Our target is a DUF2513 domain-containing protein from Parasutterella, or possibly one domain of it. The site is an exposed beta strand, flanked by a second strand, some loops and a helix bearing charged side chains.

Here is the target sequence: MKMDWKIIRGLLEKFEDESISDYLSTVGALPDSVQLENFDTRENLKSEAKAQEKLIFGHLLLCLDGEFVEGLQIKTGTNFDYSYGLCSPRLTLRGHELLEKLKNRTVWEKVKSGAASLGVPLTVETISAIATKVINDL

We start from this 66-residue minibinder: DKFIIESEYKGYKIIFDVEKIEEDHYRVKFEAYDPNKPYKFYMEISSLDDLLKKAEELFDEFKENQ

Every structure here is predicted, and every statement about binding is computed from those structures rather than measured.

At the outset, the binder's fourth strand pairs with the exposed strand, binder K40 and Y42 making backbone hydrogen bonds to target L86 and Y84. The binder's helix lies alongside, while its other strands face the region around target A29 and D32. Each design is made from the best so far, the incumbent, and compared with it.

We begin with R27→L and K37→D, and this design is predicted to bind more weakly. Binder R27 had rested against target A29, and binder K37 against target C87; now the binder cannot be placed reliably. Both mutations remove positive charge, which may matter, but we cannot separate their effects. The starting design remains the incumbent.

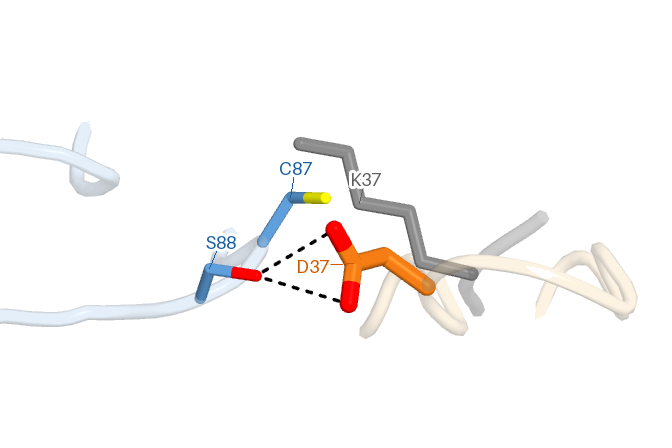
K37→D is shown near target C87 and S88, with the old side chain gray, the new one orange and target residues blue. The close-ups each come from a single predicted structure, whose polar contacts are dashed; some don't hold up in repeat predictions, and the text doesn't count them.

Next come E19→Q and H25→Y, a pair predicted to bind more tightly. On the binder's second strand, E19 sat near the like charge of target D32. Glutamine removes that likely repulsion and hydrogen bonds to the backbone of target L30 and P31. On the third strand, the new tyrosine leans on target K46, where histidine met target F80. Binder K2 also gains a salt bridge to target D32. Either mutation could be responsible, and both are carried forward.

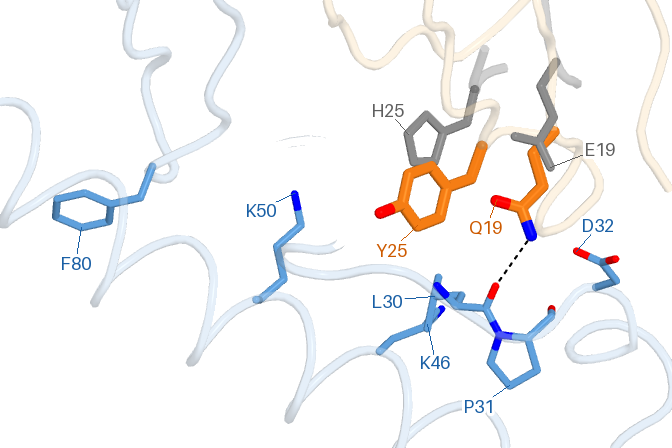
E19→Q and H25→Y appear with target L30, P31, D32, K46 and F80.

With K2→P and K20→L, the binder is predicted to bind far more weakly. Proline in the first strand gives up the salt bridge to target D32, while binder K20 had only grazed target Q35. Binder Q19 loses its hydrogen bonds to the target loop too. Proline suits strands poorly, so it may unsettle this whole corner.

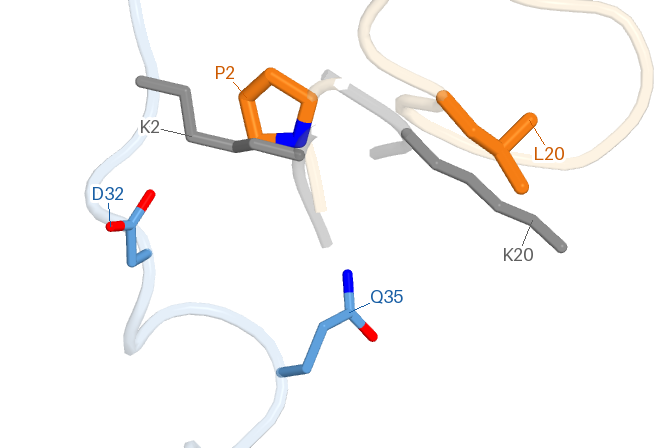
K2→P and K20→L are drawn beside target D32 and Q35.

The design carrying K2→R and K40→L is predicted to bind more tightly, and becomes the incumbent. Arginine preserves the salt bridge to target D32. On the fourth strand, leucine gives up lysine's hydrogen bond to target S21, but keeps the backbone pairing with target L86 and now packs against that residue. The added nonpolar contact may help, though the arginine could contribute as well.

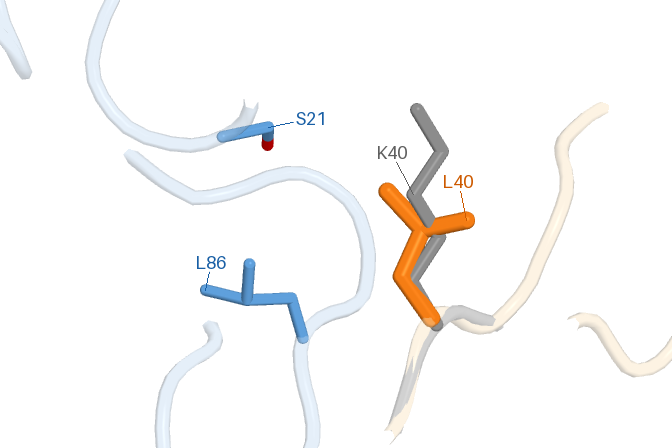
K40→L is shown with target S21 and L86.

Now take Y42→R and F62→Y. This design is predicted to bind more weakly. Arginine keeps the strand pairing, leaves target Y82 and forms a salt bridge with target E53. On the binder's helix, tyrosine adds hydrogen bonds to the backbone of target G71 and C87, while binder K29 and N65 lose hydrogen bonds elsewhere. The contacts do not readily explain the result; perhaps the new polar groups pay more to shed water than they recover.

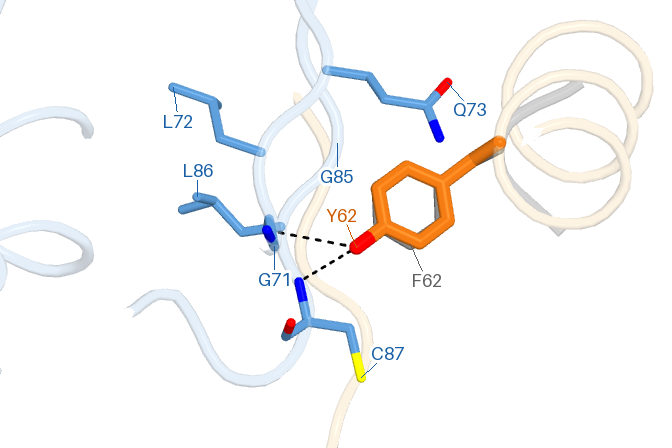
F62→Y sits among target G71, Q73, G85, L86 and C87.

Combining Y42→F with L58→F gives a design predicted to bind more tightly. Binder F42 retains its pairing and packing with target Y84, though it no longer touches target Y82. On the helix, leucine reached only target S83, whereas phenylalanine spans target K75, S83 and Y84. Binder E44 also gains backbone pairing with target Y82. Broader packing and a longer paired stretch plausibly outweigh the contacts lost elsewhere, and both mutations join the incumbent.

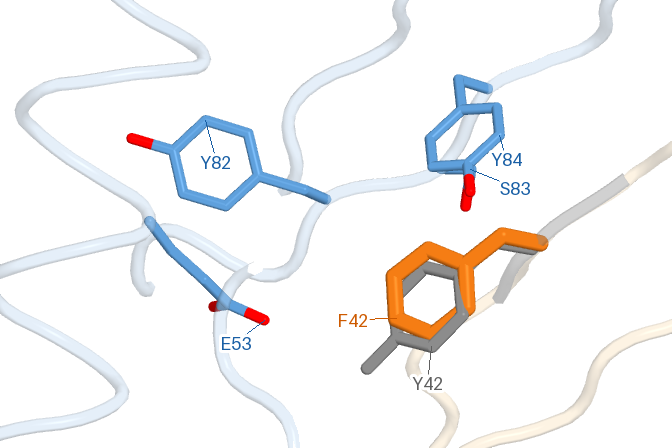
Y42→F is seen against target E53, Y82, S83 and Y84.

After E44→Y and E61→Q, the binder is predicted to bind much more weakly. Binder E44 had acidic neighbors in target E53 and D81, but it also had a salt bridge to target K50 and backbone pairing with target Y82. Tyrosine loses both, despite hydrogen bonding to target E53. On the helix, glutamine reduces the salt bridge with target K75 to a hydrogen bond. The new contacts apparently cannot replace the old.

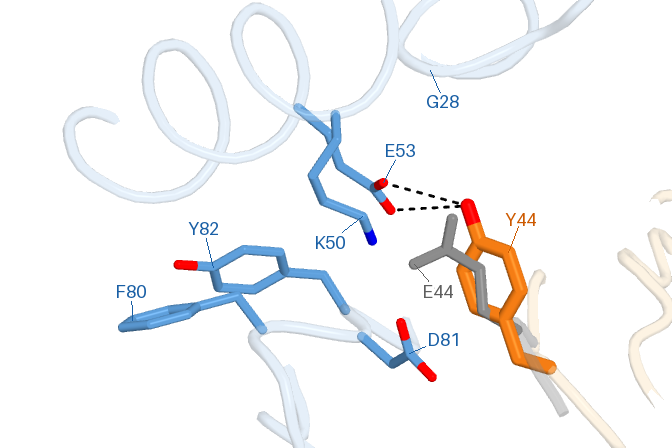
E44→Y appears with target K50, E53, D81 and Y82.

F58→Q with F62→H is predicted to bind far more weakly. The two helix phenylalanines had covered the target from S83 to C87, along with part of the neighboring strand. With polar replacements, no dependable bound arrangement emerges, which suggests that this surface needs nonpolar cover.

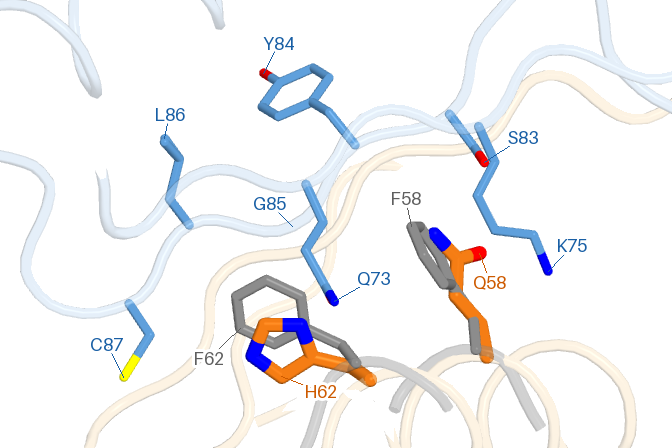
F58→Q and F62→H are shown over target Q73, K75 and S83 through C87.

Consider D34→N and L40→P, which leave the binder predicted to bind much more weakly. Binder D34, in a loop, had no lasting contact, while binder L40 paired with the backbone of target L86. The new complex is too uncertain to read. Proline is the likelier cause, since it lacks the backbone amide hydrogen used in strand pairing.

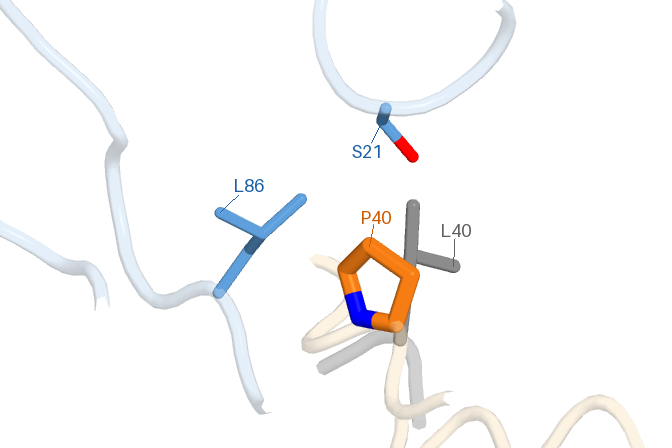
L40→P is drawn next to target S21 and L86.

A design with F42→N and F58→S is predicted to bind far more weakly. Asparagine still pairs with and touches target Y84, but serine loses the ring's contacts with target K75, S83 and Y84. Binder E44 also stops pairing with target Y82. These smaller polar side chains probably bury too little surface.

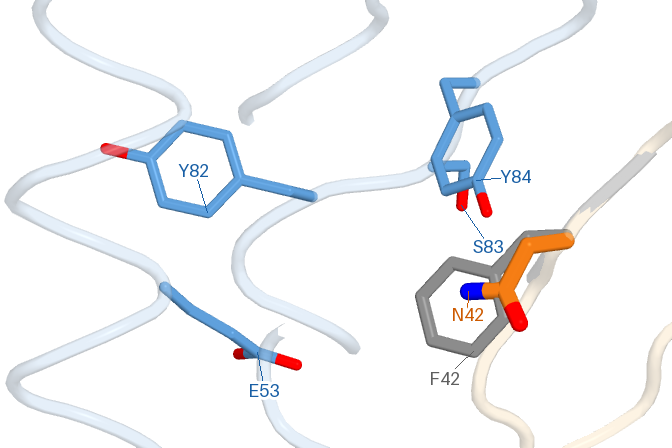
F42→N is shown alongside target E53, Y82, S83 and Y84.

For D1→Y and K37→H, the prediction is weaker binding. Binder D1 only brushed target D32 and Q35, and tyrosine finds no consistent partner. In the binder's loop, histidine just skims target C87, where lysine had packed. That loss may matter, but binder R2 and Q19 gain contacts with target D32, so the explanation is unclear.

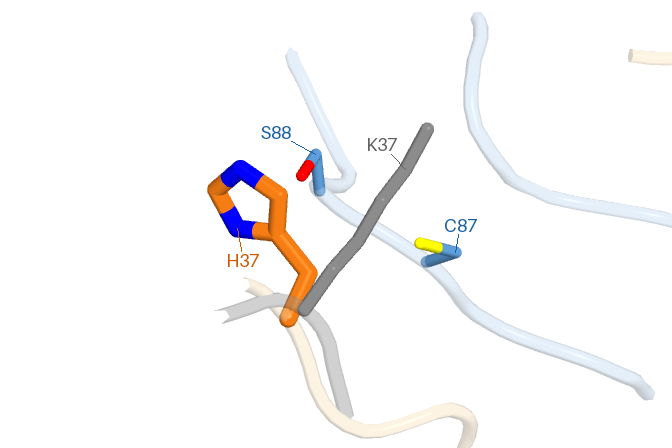
K37→H appears beside target C87 and S88.

We turn to K20→M and F62→L, a combination predicted to bind more weakly. The backbone hydrogen bond from binder K20 to target Q35 disappears. Leucine still covers target G85, L86 and C87, but misses target L72 and Q73. Being nonpolar seems insufficient here without the ring's reach across both strands.

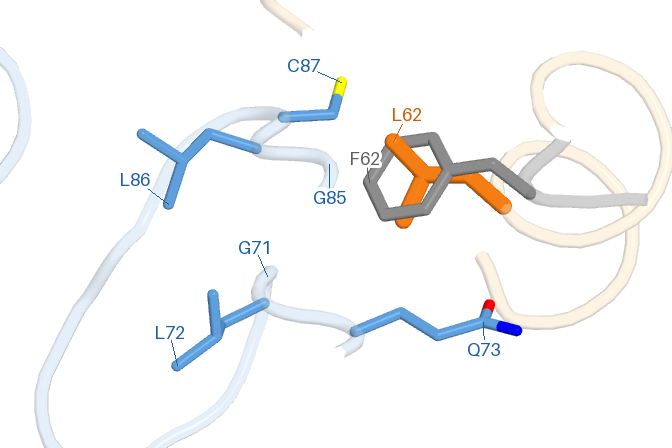
F62→L is seen with target L72, Q73, G85, L86 and C87.

When I21→L accompanies F62→V, the design is predicted to bind more weakly. On the binder's second strand, leucine keeps contact with target L30 but loses target K46. Valine retains only target Q73 from the phenylalanine's patch. Binder F58 picks up target Q73 and G85, which may cushion the loss.

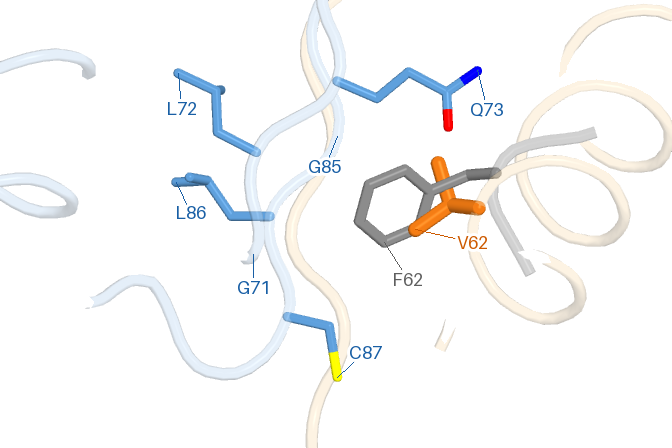
F62→V is drawn among target L72, Q73, G85, L86 and C87.

K37→L and F62→N yield a design predicted to bind far more weakly. Both original side chains touched target C87, and without them the binder has no trustworthy placement. A small amide is probably a poor substitute for the broad ring, though the loop mutation may share the blame.

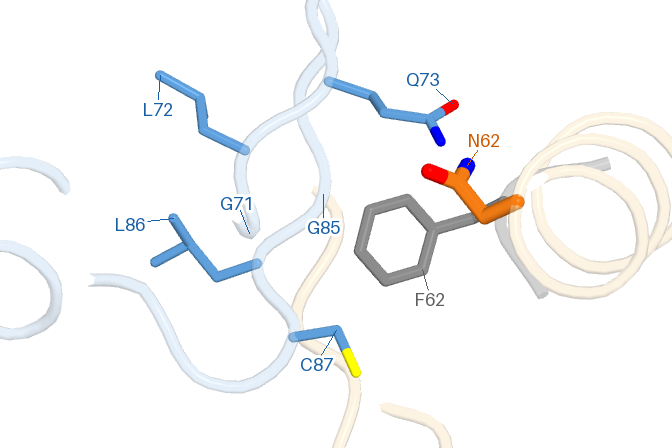
F62→N is shown near target G71 through Q73 and G85 through C87.

With R27→S and E61→D, we have a design predicted to bind much more weakly. In the incumbent, binder R27 reaches from the third strand to hydrogen bond with the backbone of target V27 and G28 and form a salt bridge with target E53. Serine does none of this, and binder E44 loses its strand pairing as well. Aspartate keeps the polar links to target Q73 and K75, losing only packing, so suspicion falls mainly on the missing arginine.

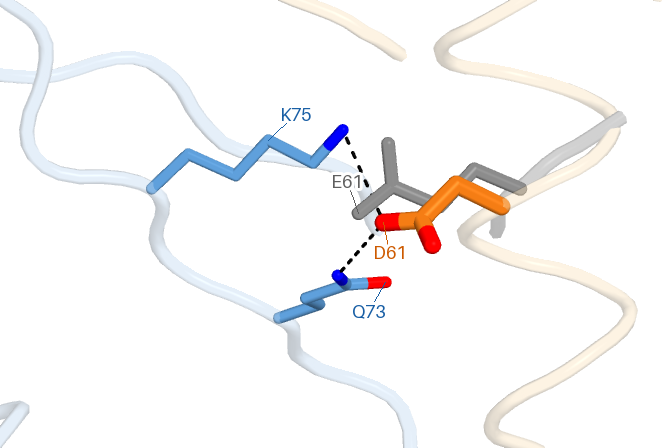
E61→D appears with target Q73 and K75.

The pair E44→I and F62→N is predicted to bind far more weakly. It removes the acid that met target K50 and the ring that covered target G85 through C87, and the modelled position of the binder becomes unreliable. Asparagine at binder position 62 has now accompanied this outcome with two different partners, which implicates it without isolating it.

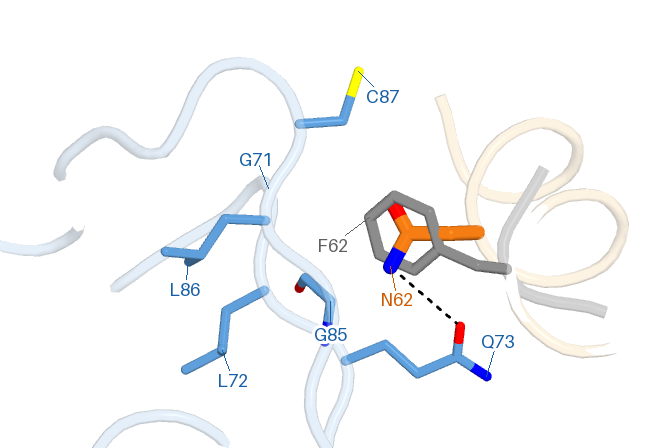
F62→N is pictured against target L72, Q73, G85, L86 and C87.

R27→E and E44→K reverse two charges, and the design is predicted to bind much more weakly. Glutamate loses all of the arginine's contacts. Lysine forms salt bridges with target E53 and D81, but sits near the like charge of target K50 and no longer pairs with target Y82. New salt bridges apparently do not make up for the lost hydrogen bonds to the target's backbone.

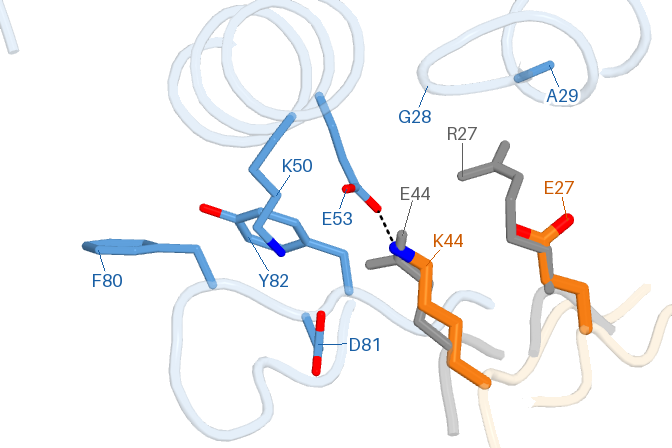
R27→E and E44→K are shown with target G28, K50, E53, D81 and Y82.

The best design overall is therefore the incumbent carrying K2→R, E19→Q, H25→Y, K40→L, Y42→F and L58→F. It is predicted to bind far more tightly than the start, with a confidently modelled interface.

Here is its sequence: DRFIIESEYKGYKIIFDVQKIEEDYYRVKFEAYDPNKPYLFFMEISSLDDLLKKAEEFFDEFKENQ

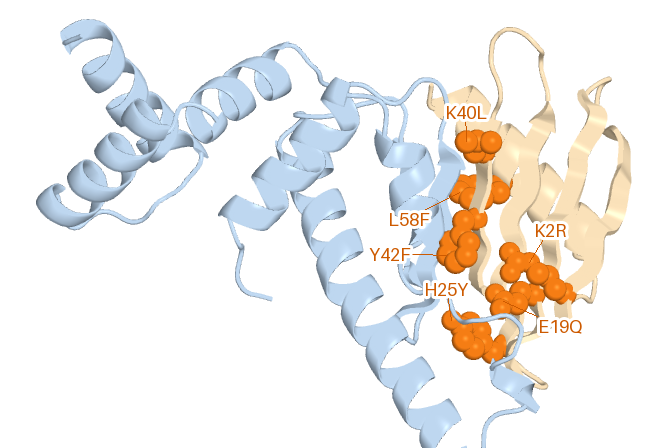
The whole complex shows the target in pale blue and the binder in pale orange, with side chains that differ from the start as orange spheres.

So what does this target want? The mutations came in pairs, so preferences at single positions are inferences. The predictions favor a binder strand whose positions 40, 42 and 44 pair with target L86, Y84 and Y82, carrying leucine, phenylalanine and a glutamate that reaches target K50. Beside it, they favor phenylalanines at binder helix positions 58 and 62, spread over the two target strands, and glutamate at 61 facing target K75.

Around that core, they favor binder R27 for target E53 and the nearby loop backbone, a positive side chain at binder position 2 for target D32, and neutral glutamine at binder position 19. They disfavor proline in the binder's strands, smaller or more polar replacements for its interface phenylalanines, and removing or reversing the charges at its positions 27 and 44, even when new polar contacts appear in exchange.